Substitutions in a minibinder against LMHCC_0668

The target is the UPF0398 protein LMHCC_0668 from Listeria monocytogenes serotype 4a.

Target sequence: MKSIAVTGYKNFELGIFKKDADEAVYIKETIKRHLLPLVEDGLEWVIISGQLGIELWAGDVVAELKEEYPIKLAILEPFEKQSANWNEANQLWANEVLEKADYHAFITKRPYESPAQFAARDGFIIDNTDGALLVYDLEKEGSPKFFYDRALQAKEQANYYLECIDFYALQEVVDDMNQTF

Starting binder sequence: MKYIDIREHFGEGKQSATEEEALEVIREDILDPAIIEPLKQTLRSAGFSAEKADELIEEVKNE

Predicted structure:
């Protein structure tokens, strides 16, 4: 596997409003632990669309991993000026991750015009990656449901890789990081 | 670094937000139709009534 999409909840869906919240440490470590075996098995590219939440945290993780591993970050935004209405801190976060990307493009080369641009994003990413890693728990439905449903169809109809990091997986990391030695 | 119960914290736990924090979240995400129901549910978990959540969303739509 050479390329993987990473997506999941927006940070607000998890009740997190700052990128450096205490919870983000666990989220980033969990993403890292799931990416490392894939990198050791030949993964070269992580693709995100630049959404707030899991995707930007994944961008932060890849930027860190690039210091030791030959992994690259691609950011494929659905449309131009995606972050224009975000608050200043979140625009800064998005820009910091973008500065560390190895590739950046817009799937539609226009500003927002319609919801169809989000569907085009999901389709393009699934068609142009070998699989997806989602931070998504089926017992807490949320915005990742639409990507999940489409990726599940690709897995069932082809060899698309699909792995979900659910709340059980996150809890294992929390427990591991807090064990007394 | 604080121990947390993930299911309680992200699944069923509630966290308060101010109206201004809520409006910022709505502005960031209103363009994505996949987010509207999750957004309403998040606002209710943050302490806003269903009616108030709908009012805040409509306020942003009219900006």
């Amino acid at each position: 596997m050479k390329s993987i999409a990473v997506t999941g909840y927006k940070n607000f869906e998890l009740g997190i409003f700052k990128k450096d919240a205490d919870e983000a440490v666990y989220i980033k470590e969990t993403i890292k632990r799931h990416l490392l075996p894939l990198v050791e098995d030949g993964l070269e590219w992580v693709i995100i669309s630049g959404q707030l939440g899991i995707e930007l945290w994944a961008g932060d993780v890849v930027a860190e991993l690039k210091e030791e591993y030959p992994i690259k970050l691609a950011i494929l935004e659905p449309f131009e000026k995606q972050s224009a209405n975000w608050n200043e801190a979140n625009q800064l976060w998005a820009n910091e991750v973008l500065e560390k990307a190895d590739y950046h493009a817009f799937i539609t080369k226009r500003p927002y015009e319609s919801p169809a641009q989000f569907a085009a994003r999901d389709g393009f990413i699934i068609d142009n990656t070998d699989g997806a890693l989602l931070v998504y728990d089926l017992e807490k439905e949320g915005s990742p449901k639409f990507f999940y449903d489409r990726a599940l169809q690709a897995k069932e109809q082809a060899n698309y890789y699909l792995e979900c990091i659910d709340f059980y997986a996150l809890q294992e990391v929390v427990d591991d990081m807090n064990q007394t030695f | 670094m604080k121990y947390i119960d993930i299911r309680e914290h992200f699944g069923e736990g509630k966290q308060s937000a101010t109206e201004e924090e809520a409006l910022e979240v709505i502005r960031e995400d209103i363009l994505d139709p996949a987010i509207i129901e999750p957004l309403k549910q998040t606002l209710r978990s943050a302490g806003f009534s269903a009616e108030k959540a709908d009012e805040l969303i409509e306020e942003v739509k009219n900006e």

All structures here are computed models, and every effect on binding is predicted rather than measured.

The first variant makes I6G in the binder's first helix. I6 rests against target F167, L170, Q171 and V174, and its backbone hydrogen-bonds to Q171. Predicted binding is weaker than for the starting design, which remains the running best. The variant has no reliably modeled pose, but glycine probably leaves this largely nonpolar patch uncovered and may also loosen the binder's helix.

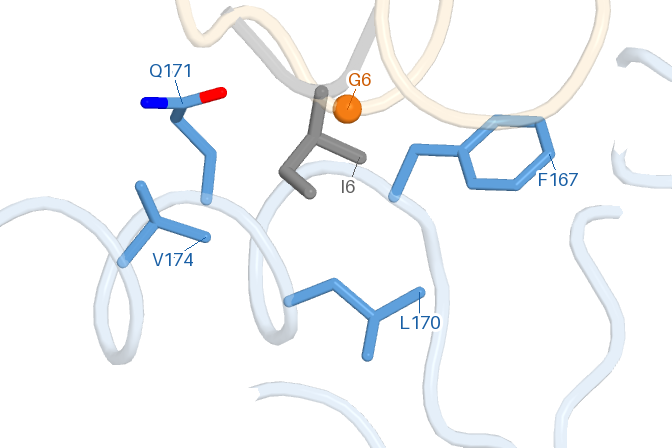
Binder substitution I6G, with the old side chain in gray, the new residue in orange, and target F167, L170, Q171 and V174 in blue. These views use one predicted model apiece and draw its polar contacts as dashes; the description keeps to bonds found in a majority of the models.

F10Y and L31V are tried together. Binder F10 lies among target L14, I16, E23, I27, F167 and L170, with a backbone hydrogen bond to K140. Binder L31, in a loop, touches target Y112 and F118 and makes a backbone hydrogen bond to Y112. The pair is predicted to be deleterious. The new contacts are uncertain. A tyrosine hydroxyl may be costly in such hydrophobic surroundings, or valine may be too short to reach the aromatic rings.

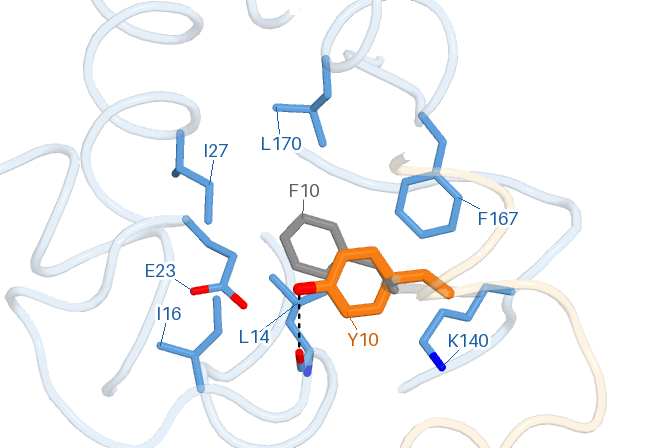
F10Y among target L14, I16, I27, F167 and L170.

The next variant combines Y3M and A34Y. Binder Y3, in the N-terminal loop, hydrogen-bonds to target Q171 and D175 and lies against V174, D175 and N178, while binder A34, in the third helix, touches target F146. Predicted affinity decreases, and the binder cannot be placed with confidence. Methionine cannot replace the hydrogen bonds of a tyrosine hydroxyl, and a ring at position 34 may be too bulky, so either substitution could be responsible.

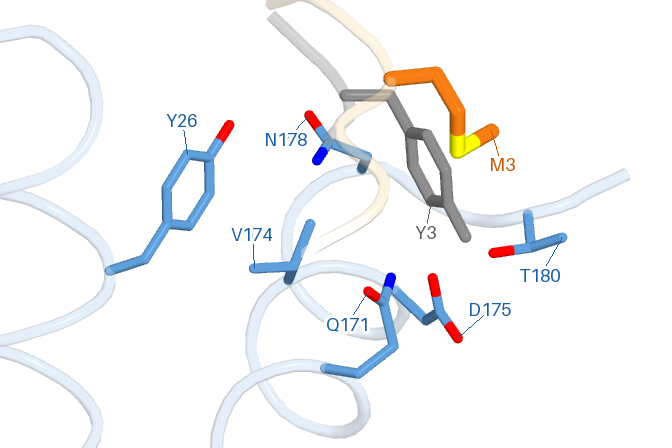
Y3M beside target Q171, V174, D175 and N178.

P33L replaces a proline at the start of the binder's third helix, where it meets target P115. Predicted binding is weaker. There is no dependable pose to interpret, but the compact, rigid proline may set up the turn into the helix in a way leucine cannot.

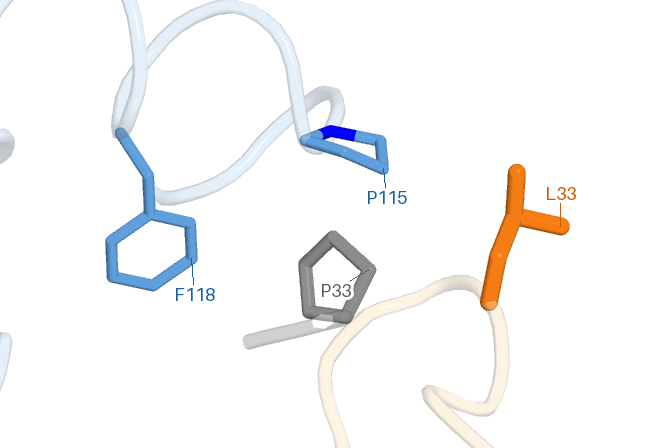
P33L overlaid on the running best's pose, with target P115 and F118.

R7P changes a first-helix arginine that forms salt bridges with target D137 and E139 and leans on F167. The substitution is predicted to be deleterious. Although the resulting complex is uncertain, proline has no charge to offer the acidic loop and lacks the backbone NH used in helical hydrogen bonding. Both losses could contribute.

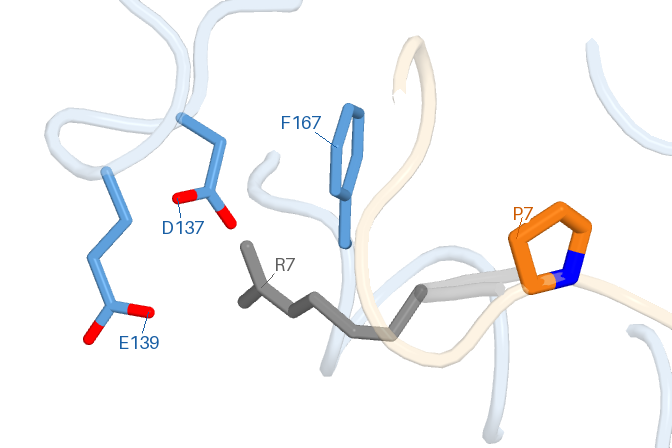
R7P overlaid on the running best's pose, with target D137, E139 and F167.

I4K is paired with R27Q. Binder I4, in the N-terminal loop, contacts target Y26 and V174 and hydrogen-bonds to Q171 through its backbone. Binder R27, in the second helix, only grazes target N85. Predicted affinity decreases, and no trustworthy pose emerges. Putting a charge into the nonpolar contact at position 4 is the likelier cause, though neither substitution is tested alone.

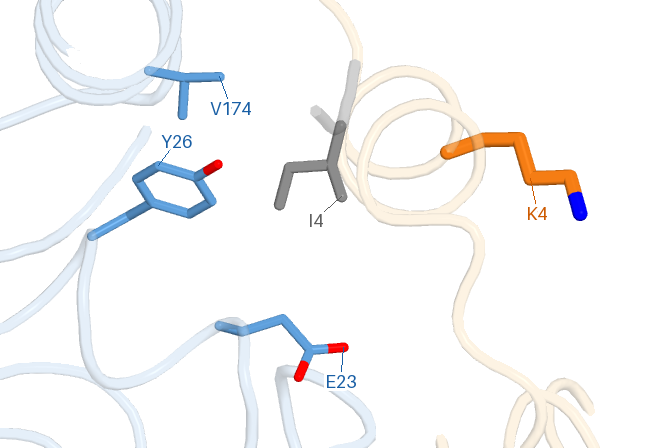
I4K superimposed on the running best's pose, near target E23, Y26 and V174.

D32V alters the loop leading into the binder's third helix, where the aspartate sits against target F118. With valine, predicted binding is weaker, so the starting design is still the running best. The variant's contacts cannot be assigned reliably. A branched nonpolar residue may suit the loop's shape poorly, or the negative charge may be useful near target R121.

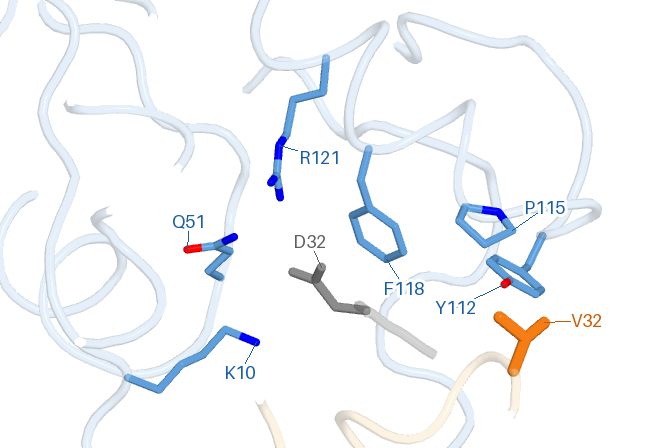
D32V superimposed on the running best's pose, near target K10, Y112, F118 and R121.

S45R lengthens a third-helix residue that has no consistent contact with the target. Predicted affinity increases, and this variant becomes the running best. Binder R45 hydrogen-bonds to the backbone of target E13, although it also comes close to the positive charge of target K140. The added reach appears to outweigh any repulsion.

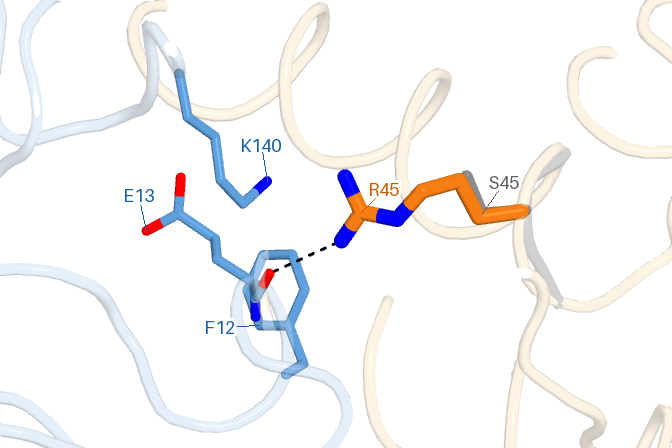
S45R with target F12, E13 and K140.

D29N removes the charge from a second-helix residue that touches target K10 and F12 and forms a salt bridge with K10. It is predicted to be beneficial and is carried forward with S45R. Binder N29 hydrogen-bonds to the same lysine and stays against the phenylalanine. A neutral amide probably costs less to withdraw from water beside an aromatic ring, which could more than repay the lost salt bridge.

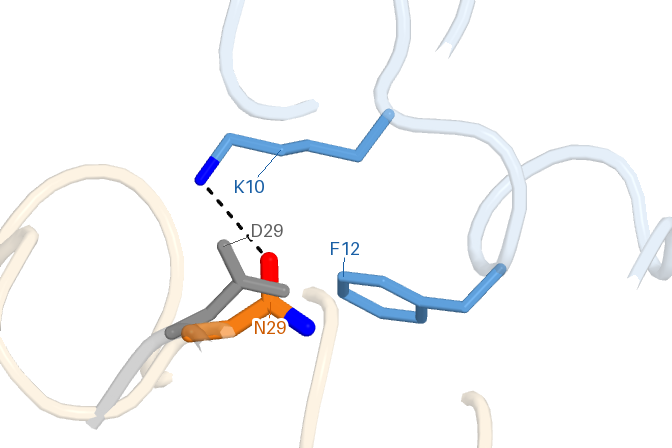
D29N beside target K10 and F12.

K2N and A34L come next. Binder K2 makes a backbone hydrogen bond to target Y26, and binder A34 contacts target F146. The combination is predicted to be roughly neutral, and neither substitution is kept. Both interactions persist with the new residues. A backbone bond need not depend on the side chain, and the larger leucine finds no new partner, which may explain why so little changes.

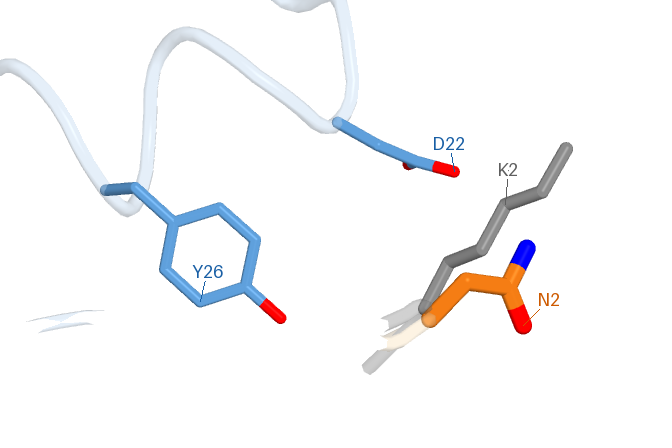
K2N near target D22 and Y26.

I35N puts a polar side chain in the third helix, where the isoleucine of the running best touches target K10, F12 and S143. Predicted binding is stronger, and I35N joins the running best. Binder N35 stays against target K10 and F12, while binder N29 loses its hydrogen bond to that lysine. Elsewhere, binder D32 gains a salt bridge with target R121, and binder E24 and P38 settle against target N87 and S143, respectively. The benefit may come from this resettling of the interface more than from the asparagine's own contacts.

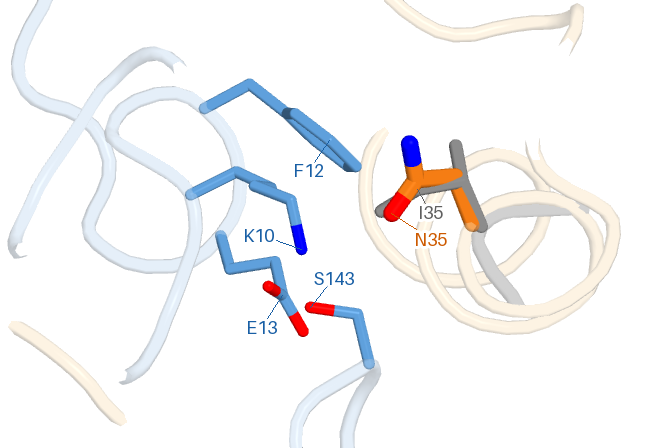
I35N with target K10, F12, E13 and S143.

I6M and A34F are made together. Binder I6 still lies on target F167, L170, Q171 and V174, and binder A34 now touches target S143 and F146. Predicted affinity decreases, so the pair is dropped. Binder M6 keeps the backbone bond to target Q171, but its packing shifts from F167 and Q171 toward I27. Binder F34 touches only target F146. Binder F10 loses target I16 and E23, and binder N35 loses target K10, although binder I4 gains contact with target D22 and binder L31 a backbone bond to target Y112. Either new side chain may nudge its neighbors out of place.

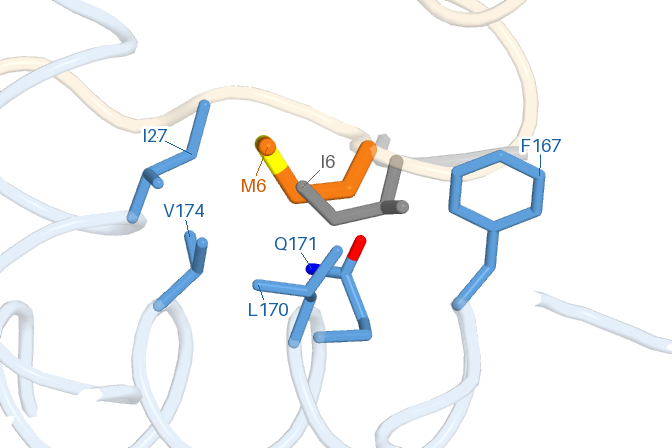
I6M against target I27, F167, L170, Q171 and V174.

E28R reverses a charge in the binder's second helix. The glutamate rests on target L52 and W86, bonds to W86 through its own backbone, and hydrogen-bonds to N90 and to both the side chain and backbone of N87. The substitution is predicted to be deleterious and is not kept. Arginine retains only the packing against target W86, and binder V25 loses contact with target F17. The site seems to need a hydrogen-bond acceptor, a role the arginine side chain cannot fill.

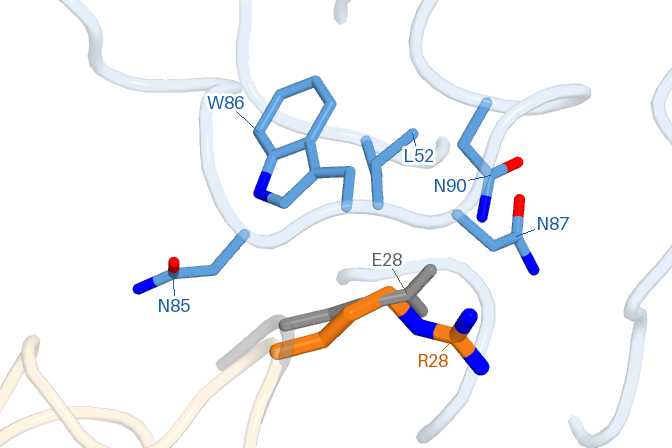
E28R with target L52, W86, N87 and N90.

Another variant combines I6V and A17L. Binder I6 covers target F167, L170, Q171 and V174, whereas binder A17, in the loop after the first helix, has no lasting target contact. Predicted binding is stronger, and both substitutions are carried forward. Binder V6 gives up target V174 but keeps its other contacts, including the backbone bond. Binder L17 reaches target F17, and binder N35 gains a hydrogen bond to target K10. The new hydrophobic contact is a plausible source of the gain, but the two substitutions are not separated.

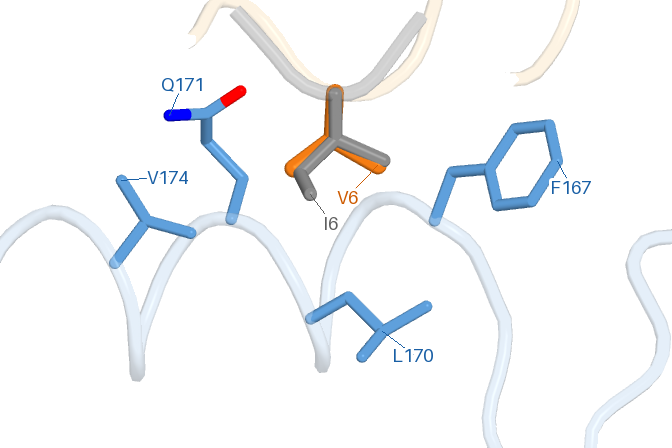
I6V against target F167, L170, Q171 and V174.

M1L and Q15W both change binder loop residues. In the running best, M1 lies on target V25 and Y26, and binder Q15 only brushes target G15 and F17. Predicted affinity increases, and the pair is kept. Binder L1 adds target D22 to the methionine's contacts, and binder W15 spreads over target L14, G15 and F17. Binder G11 gains a backbone hydrogen bond to target K140 and binder T42 bonds to the backbone of target F12, while binder F10 loses target I27. The broad indole probably covers this surface better than glutamine, though the leucine may also contribute.

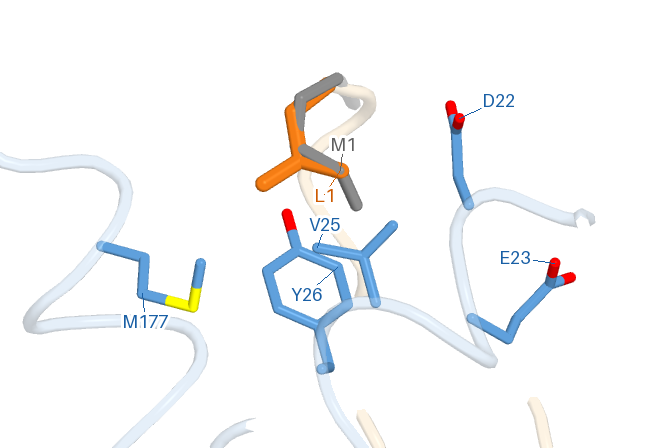
M1L near target D22, V25 and Y26.

This last variant is the best overall, with predicted binding far stronger than that of the starting design. It carries M1L, I6V, Q15W, A17L, D29N, I35N and S45R.

Final binder sequence: LKYIDVREHFGEGKWSLTEEEALEVIRENILDPANIEPLKQTLRRAGFSAEKADELIEEVKNE

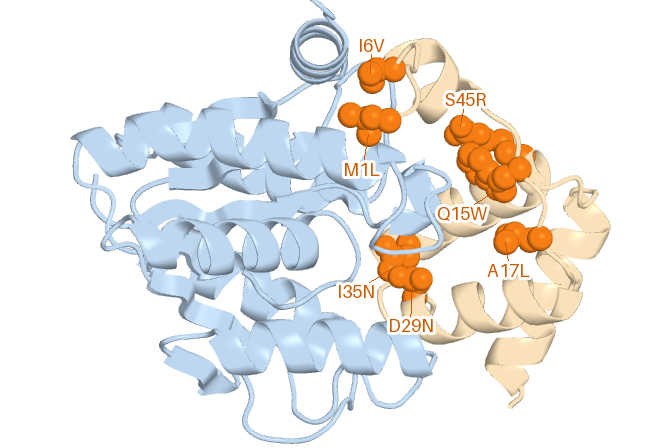
The whole final complex, with the target in pale blue, the binder in pale orange, and side chains that differ from the start as orange spheres.

For this target, the predictions favor hydrophobic cover in two main areas. Around target Y26, F167, L170 and V174, that means aliphatic side chains at binder positions 1 and 4, isoleucine or valine at 6, and phenylalanine at 10. Along the target stretch from F12 to F17, it means tryptophan at binder position 15 and leucine at 17, alongside binder V25, P38 and L39. Much of this evidence comes from paired substitutions, and those last three residues are never varied.

The favored polar groups match specific partners: binder Y3 with target Q171 and D175, binder R7 with target D137 and E139, binder E28 with target N87 and N90, and binder D32 with target R121. Beside target K10 and F12, neutral asparagine is preferred to aspartate at binder position 29 and to isoleucine at 35. Arginine is preferred to serine at binder position 45, although its hydrogen bond to target E13 is absent from the final model.

In the binder, the predictions argue against glycine at 6, proline at 7, arginine at 28, valine at 32 and leucine in place of P33. More tentatively, they disfavor a charge at 4 and an aromatic ring at 34, where alanine suffices and leucine appears to be tolerated.